Side-chain replacements in a minibinder against TeaD

The target was the TRAP-T-associated universal stress protein TeaD from Chloroflexota.

Target sequence: MYRRILVTLDGSLLAEQVLPHVRAVLEGLKDVQVYLLSVAQVVDYAAASAMAYPMSMLPSRVVDEEAERRRIETDLRDYLRGIEHQLARESVTVSSEVRFGRPAEEIISFANDMKIELIAMSTHGRSGLARWAYGSVADRVLHAARCPVLLVRAK

Starting binder sequence: GLAPSEKSLPVVFATLNKDGNASRHELELVYDEKTKSPKIDIKTTNKAGDVTFKVVFVDLGDDDQGFIIEVYDDGDDDDPDVILNIPLSAFKN

This is the structural model for those sequences.
């Protein structure tokens, strides 16, 4: 039985399409810890300058990277706390974390560090007559995960 | 592969029908004596519509193997609604 489940969210309604599937999985489980994870990326302003942009074309302000990161983290934590309240119940403990980095790498690292037994995420399907293709994040997670990965096609 | 005497932990997931009602699926890794290879048995315990499973045993890269399970609801859609990817190691505990 799953005791530790990872759910990845990015604040979009598309990513939230995974949640009804997670709720259905949880109905048969006891003493489950659910981790909500959002991965954010902060643009490295010094690296952007080194990309040969003229200095006059960059934002005129000096970017306080720590303040920007703190603002992003606060917003995502508030968002995730709302989802915690939706999922938490007597048999299900829910916590959340915000990480900064590349999404697939942070998801895989979190799953390994926390001994996650199921990763649940939503992904976009391919349009037209082509078969469903994973997004780049989902594809990397599938190839590196050591536990089951549940992918829900966002519609 | 899975030894015949080794019992795997069940893997569980859920799918939704068009009305939003859930089916729960419990998977068990078993040894197929005819093919001498692992396979997946699927038991649906709360069926809420017709679903079709496509199960493929695949190489996952880096000397890892596992199953991809594609789930299709009862539509004419050629795309799966849900995919579950299960490395063999997920059944070991």
């Amino acid at each position: 039985m799953y005791r530790r489940i990872l759910v990845t969210l990015d604040g979009s309604l598309l990513a939230e399409q995974v949640l009804p599937h997670v709720r259905a999985v949880l109905e048969g489980l006891k003493d489950v810890q659910v981790y909500l994870l959002s991965v954010a990326q902060v643009v490295d302003y010094a690296a952007a300058s080194a990309m040969a942009y003229p200095m006059s074309m960059l934002p005129s302000r000096v970017v306080d990277e720590e303040a920007e990161r703190r603002r992003i983290e606060t917003d995502l934590r508030d968002y995730l706390r709302g989802i915690e309240h939706q999922l938490a119940r007597e048999s299900v403990t829910v916590s959340s974390e915000v990480r900064f980095g590349r999404p697939a790498e942070e998801i895989i690292s979190f799953a390994n560090d926390m001994k996650i037994e199921l990763i649940a995420m939503s992904t976009h399907g391919r349009s037209g007559l082509a078969r469903w293709a994973y997004g780049s994040v989902a594809d990397r997670v599938l190839h590196a995960a050591r536990c089951p990965v549940l992918l829900v096609r966002a519609k | 592969g899975l030894a015949p005497s080794e019992k795997s932990l069940p893997v569980v997931f859920a799918t939704l029908n068009k009305d939003g009602n859930a089916s729960r699926h419990e998977l068990e890794l078993v040894y197929d004596e005819k093919t001498k290879s692992p396979k997946i048995d699927i038991k649906t315990t709360n069926k809420a519509g017709d679903v079709t499973f496509k199960v493929v045993f695949v190489d996952l890269g880096d000397d890892d193997q596992g199953f991809i399970i594609e789930v299709y609801d009862d539509g004419d859609d050629d795309d799966p609604d849900v995919i579950l990817n299960i490395p063999l190691s997920a059944f070991k505990n």

All structures and outcomes described here are computed predictions, plausible but not confirmed by measurement.

The first variant combined A14H and D79L. In the starting binder, A14 in strand 1 lay against the target's helical residue A24, and D79, in a loop, rested on target R153. The modelled interaction became weaker, and the starting design remained the parent sequence. H14 formed a hydrogen bond to the backbone of target A24 and reached V25, while L79 touched target R126 and R153. Removing a carboxylate from beside these arginines may have been costly, although the bulkier histidine could also have been responsible.

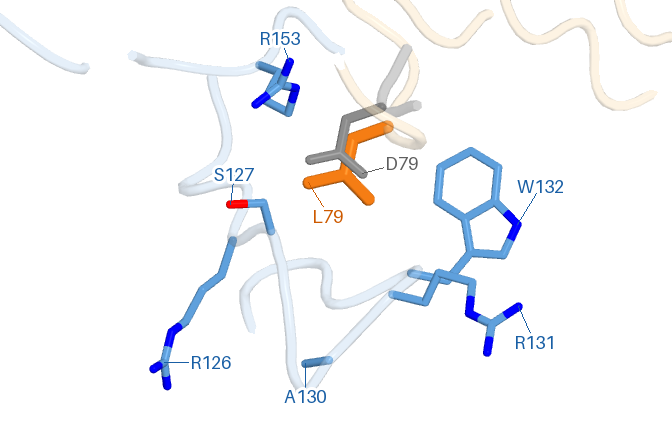
Binder replacement D79L is shown near target R126, W132 and R153, with the old side chain in gray, the new one in orange and target residues in blue. The close-ups each come from a single predicted structure, whose polar contacts are dashed; the text follows the consensus of the predictions, so the two can differ.

D78E was paired with L84V. The binder's loop residue D78 had no lasting contact with the target, whereas L84 in strand 6 sat against target L150. Predicted affinity was essentially unchanged, and the parent sequence was kept. E78 also found no partner, and the shorter V84 only grazed target V149 and L150, so some loss of packing seemed tolerable here.

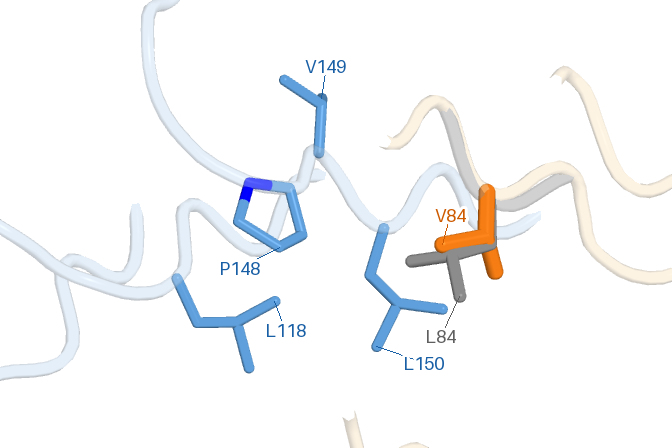
Binder replacement L84V is shown with target P148, V149 and L150.

The next variant carried E70A and N85D. Binder E70 made no persistent target contact, while N85 lay against target L142 and shared a backbone hydrogen bond with V149. This pair was expected to reduce affinity and was set aside. D85 preserved both interactions, A70 met target L129, and binder D73 gained a salt bridge to target K155. These contacts did not explain the decline.

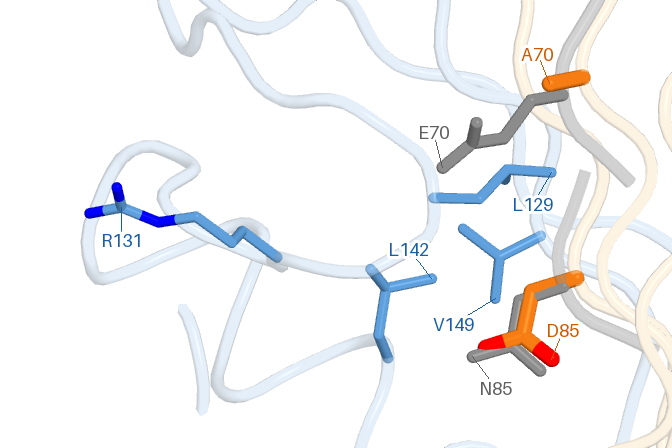
Binder replacements N85D and E70A appear with target L129, R131, L142 and V149.

D64N and D73V replaced two aspartates in binder strand 5, neither in steady contact with the target. The modelled interaction grew stronger, and this variant became the parent sequence. N64 merely brushed target A145, and V73 had no regular partner. Reduced negative charge or valine's preference for strands may have helped, but the two replacements were not examined separately.

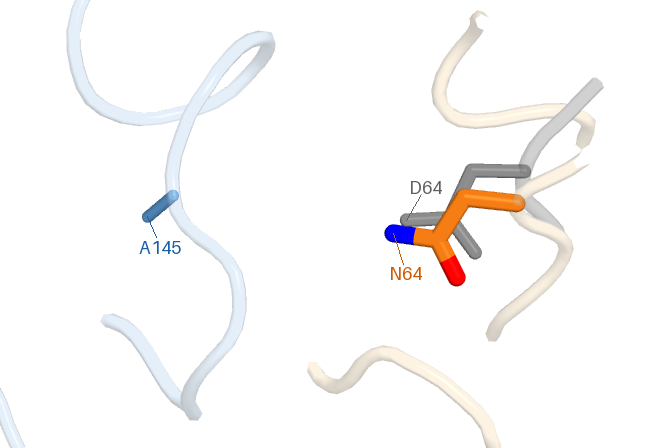
Binder replacement D64N is drawn beside target A145.

F13R and D77F were then introduced together. Binder F13 in strand 1 rested on target L150, and the loop residue D77 formed a salt bridge with target R153. A large loss of affinity was predicted, so neither replacement was retained. R13 touched target M1 instead of L150, and F77 made no stable contact. Target R153 also lost its hydrogen bond to the backbone of binder P80 and its salt bridge to D81. Disruption of the nonpolar packing, the polar network or both probably accounted for the result.

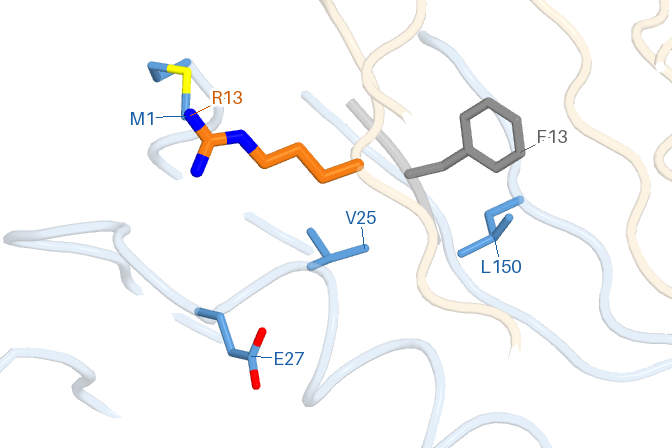
Binder replacement F13R is shown among target M1, V25, E27 and L150.

Another variant joined D81Q with S89V. Binder D81 in strand 6 paired its backbone with that of target R153 and formed salt bridges to R153 and K155, while the binder's loop residue S89 only skimmed target R146. The combination was expected to enhance affinity and was carried forward. Q81 gave up the salt bridges but kept the backbone bond and reached target H21. V89 settled against target R146, and binder V82 and A90 gained contacts with target V152 and C147, respectively. Closer packing at both ends of the strand may have outweighed the lost charge pairs, though neither replacement could be credited alone.

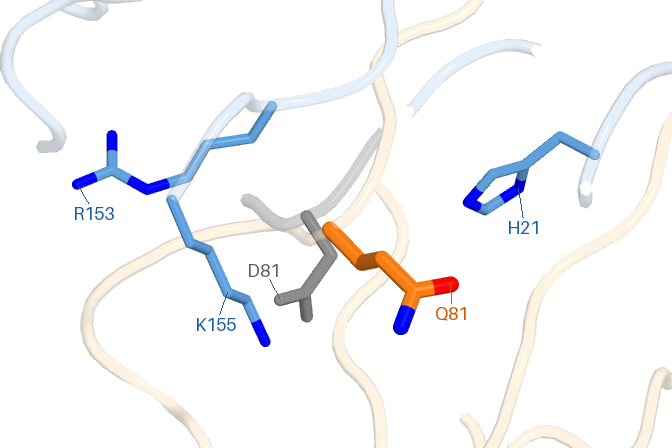
Binder replacement D81Q appears with target H21, R153 and K155.

The single replacement Q81L altered the glutamine that now touched target H21 and bonded to the backbone of R153. The modelled interaction became much weaker, and glutamine stayed. L81 retained both contacts, but binder P80 and I83 parted from target W132, and binder V82 from target V152. A polar side chain at position 81 may therefore have helped to seat the surrounding strand in a way that leucine could not.

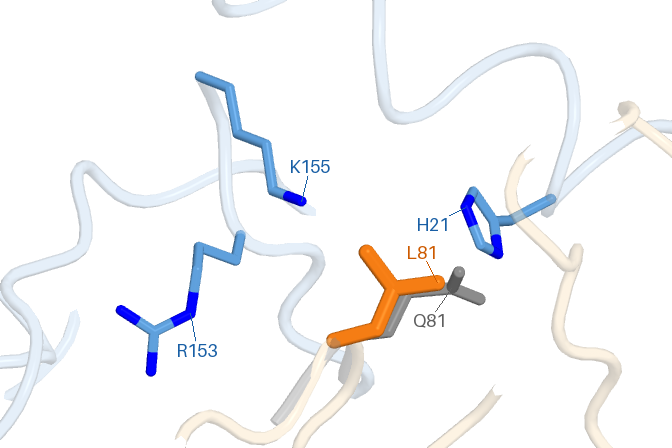
Binder replacement Q81L appears with target H21, R153 and K155.

N85E changed the binder asparagine that lay against target L142 and paired with the backbone of V149. There was no appreciable change in predicted affinity, and the parent sequence stood. E85 made the same contacts, presumably because backbone pairing depends little on this side chain and its methylene groups can still meet a leucine. Negative charge at position 85 was thus unlikely to be the sole cause of the earlier result with E70A and N85D.

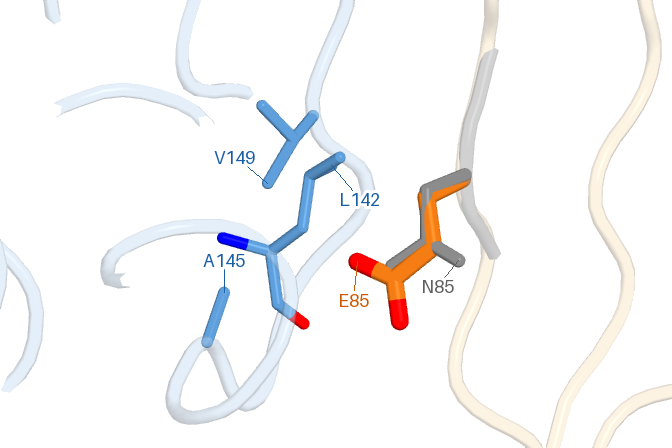
Binder replacement N85E is drawn with target L142, A145 and V149.

F13Y was combined with I83K. Binder F13 contacted target L150, while I83 lay against the target's W132 and Y134 and shared a backbone hydrogen bond with L151. Together the replacements weakened the modelled interaction, and both were dropped. Y13 still touched L150, and K83 kept the isoleucine's partners while adding a hydrogen bond to Y134, although binder V12 lost its packing against target Y2. The cost of partly burying a hydroxyl or a charge may have exceeded the value of any new hydrogen bonds.

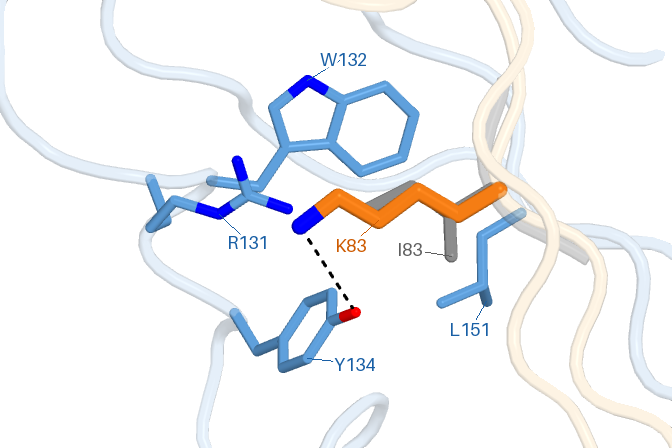
Binder replacement I83K is shown with target W132, Y134 and L151.

I40N affected a residue in binder strand 3 that had no sustained contact with the target. Predicted affinity stayed about level, and isoleucine was kept. N40 likewise made no contact. Binder V11, F13 and A14 lost some packing, while binder V12 and R24 gained contacts around target V25 and G28, shifts that may have offset one another.

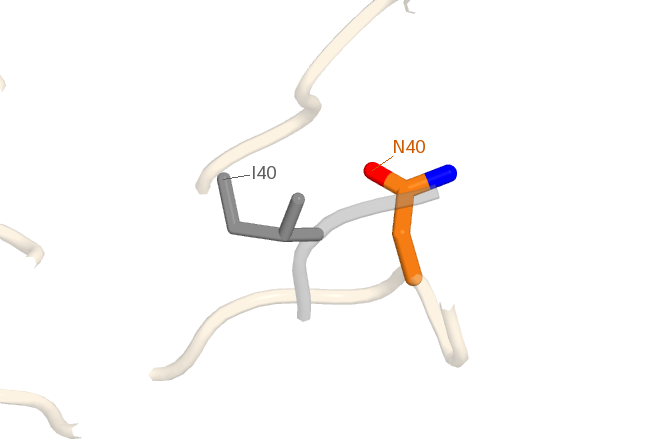
Binder replacement I40N is shown with no target residue near enough to draw.

In the L16T variant, threonine replaced the strand 1 leucine that rested on the target's helical residues P20 and H21. This was expected to reduce affinity sharply, and the parent sequence was retained. T16 no longer held either partner, and contacts between binder V12 and target M1 and between binder V82 and target V152 also disappeared. The shorter, more polar side chain apparently could not span the distance to the helix.

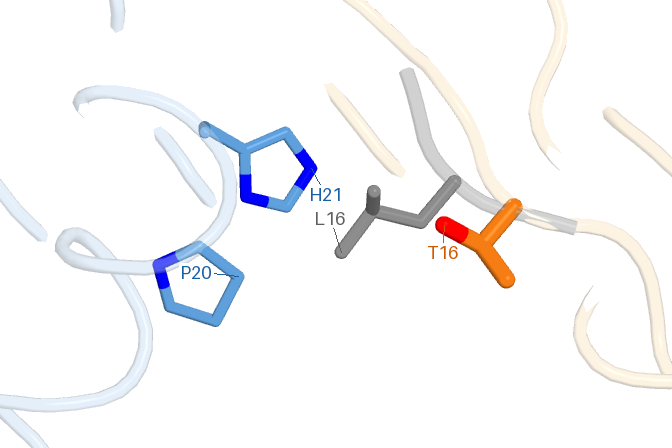
Binder replacement L16T is drawn beside target P20 and H21.

L60V and I68F came next. Binder L60 in strand 4 lightly touched target L142 and H143, and I68 in strand 5 just reached target Y134. The modelled interaction was about as strong as before, and neither replacement was adopted. V60 fell out of contact, whereas F68 lay more fully against Y134. Binder P80 and I83 meanwhile lost target W132, so packing on one aromatic ring may simply have been traded for packing on another.

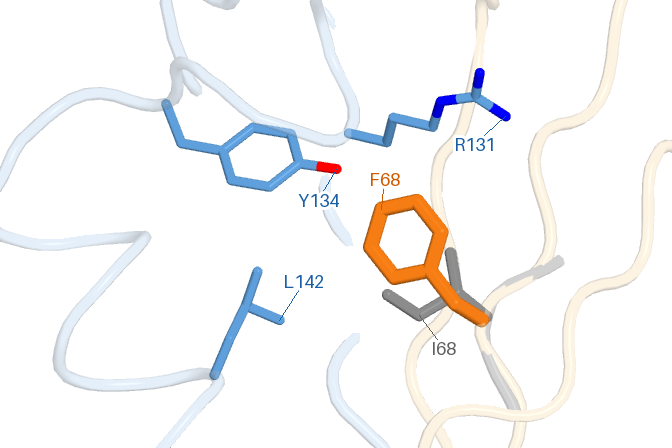
Binder replacement I68F appears with target R131, Y134 and L142.

Q81F and I83L both fell in binder strand 6. Q81 contacted target H21 and the backbone of R153, and I83 contacted target W132, Y134 and the backbone of L151. The result was a much weaker modelled interaction, and the variant was discarded. F81 still touched H21, but neither position kept its backbone hydrogen bond, and L83 left the aromatic rings and only grazed target V149 to L151. The strand pairing had probably loosened. This agreed with the poor tolerance of leucine at position 81, although the loss of isoleucine's strand-favoring branched shape could also have contributed.

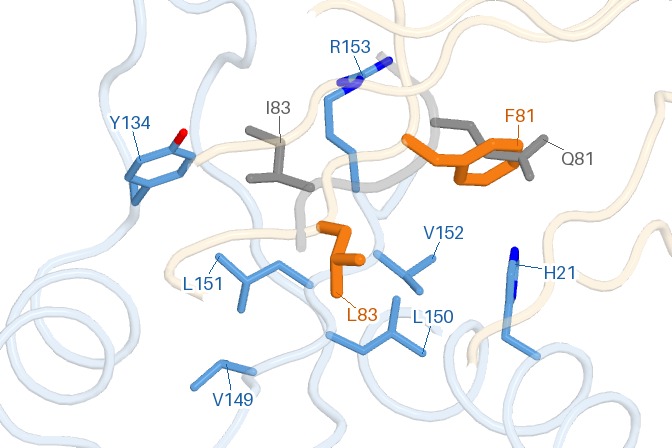
Binder replacements I83L and Q81F are shown with target H21, Y134 and the strand from V149 to R153.

V82M lengthened a binder side chain that sat against target L150 and V152. It left predicted affinity much the same and was not carried forward. M82 kept both partners and extended to target H21, while binder F13 lost contact with L150. The site seemed to accommodate a longer nonpolar group without net benefit.

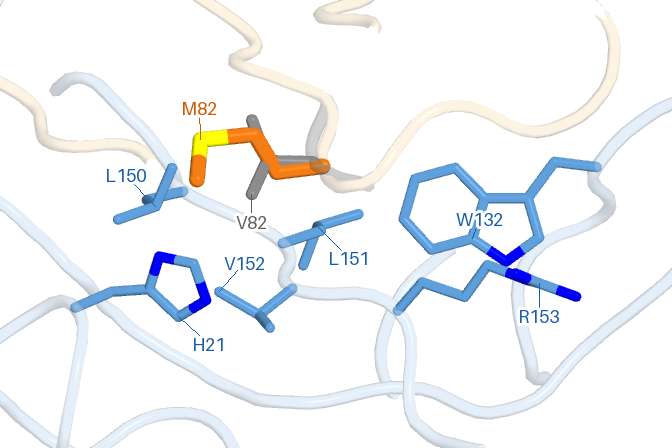
Binder replacement V82M is drawn with target H21, L150 and V152.

E28D shortened an acidic residue in binder strand 2 that had no regular target partner. The modelled interaction became stronger, and the replacement entered the parent sequence. D28 made no steady contact either. Binder L9 took up packing against target P148 as V11 and A90 withdrew from it, and A90 also left target C147. An indirect adjustment of the binder's sheet was possible, but the contacts offered no clear explanation.

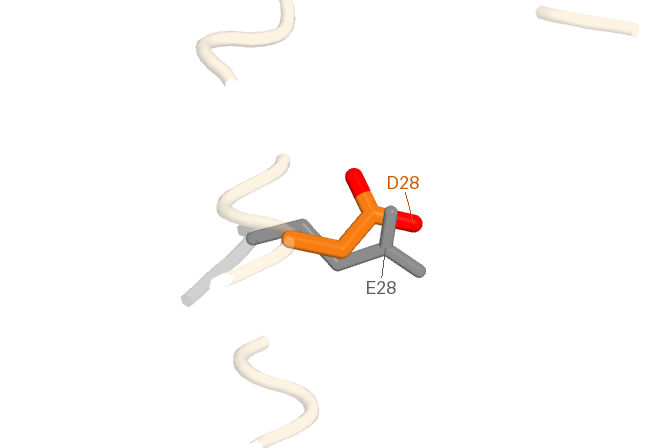
Binder replacement E28D is shown without target residues, none being close enough to draw.

L60I changed a binder leucine that by then only brushed target H143. No real difference in affinity was predicted, and leucine remained. I60 had no lasting contact, and elsewhere binder P10 met target M1. The light touch on H143 had probably contributed little.

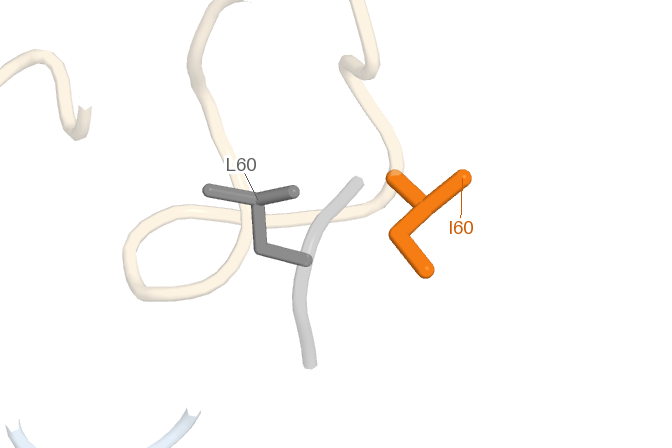
Binder replacement L60I is shown with the old binder laid onto the new pose and no target residue within drawing range.

L60K was tried with D79E. Binder L60 again lay at the edge of target H143, while D79 touched target S127 and formed a salt bridge with R153. The modelled interaction held about steady, leaving the parent sequence in place. K60 found no stable partner, and E79 lost S127 but preserved the salt bridge. Either acidic side chain appeared able to serve at position 79.

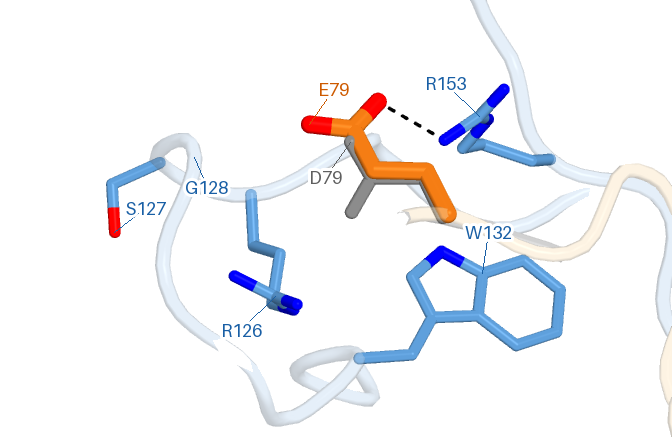
Binder replacement D79E appears with target R126, S127 and R153.

The best design overall carried E28D, D64N, D73V, D81Q and S89V. Its modelled interaction was much stronger than that of the starting binder, and its interface was predicted with confidence.

Final binder sequence: GLAPSEKSLPVVFATLNKDGNASRHELDLVYDEKTKSPKIDIKTTNKAGDVTFKVVFVDLGDDNQGFIIEVYVDGDDDDPQVILNIPLVAFKN

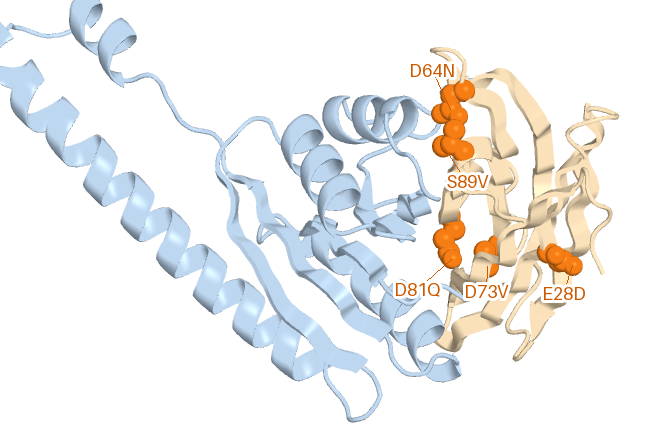
The whole final complex is shown with the target in pale blue, the binder in pale orange and the side chains that differ from the start as orange spheres.

Taken together, the predictions favored a binder strand that paired with the target's V149 to R153 strand through the backbones of binder positions 81, 83 and 85. They favored a polar residue at 81, with glutamine in the best design, and isoleucine at 83 against target W132. Position 85 accepted asparagine or glutamate, and the nonpolar positions 82 and 84 allowed some variation in size beside target L150. In binder strand 1, the preferred residues were leucine at 16, long enough to reach target P20 and H21, and phenylalanine at 13 against target L150. An acidic binder loop, including D76 and D79, complemented target R153, while binder P87 and V89 lay against target R146.

The clearest things to avoid, each isolated by a single replacement, were leucine at binder position 81 and the short, polar threonine at 16. Paired replacements argued less directly against polar or charged groups at 13 and 83 and against removing the loop's acids. Position 60 was largely indifferent to the residues tried, whereas a replacement away from the interface, E28D, did improve predicted affinity. Added contacts alone were a poor guide, and the predictions favored designs that kept the strand pairing and its flanking nonpolar packing intact.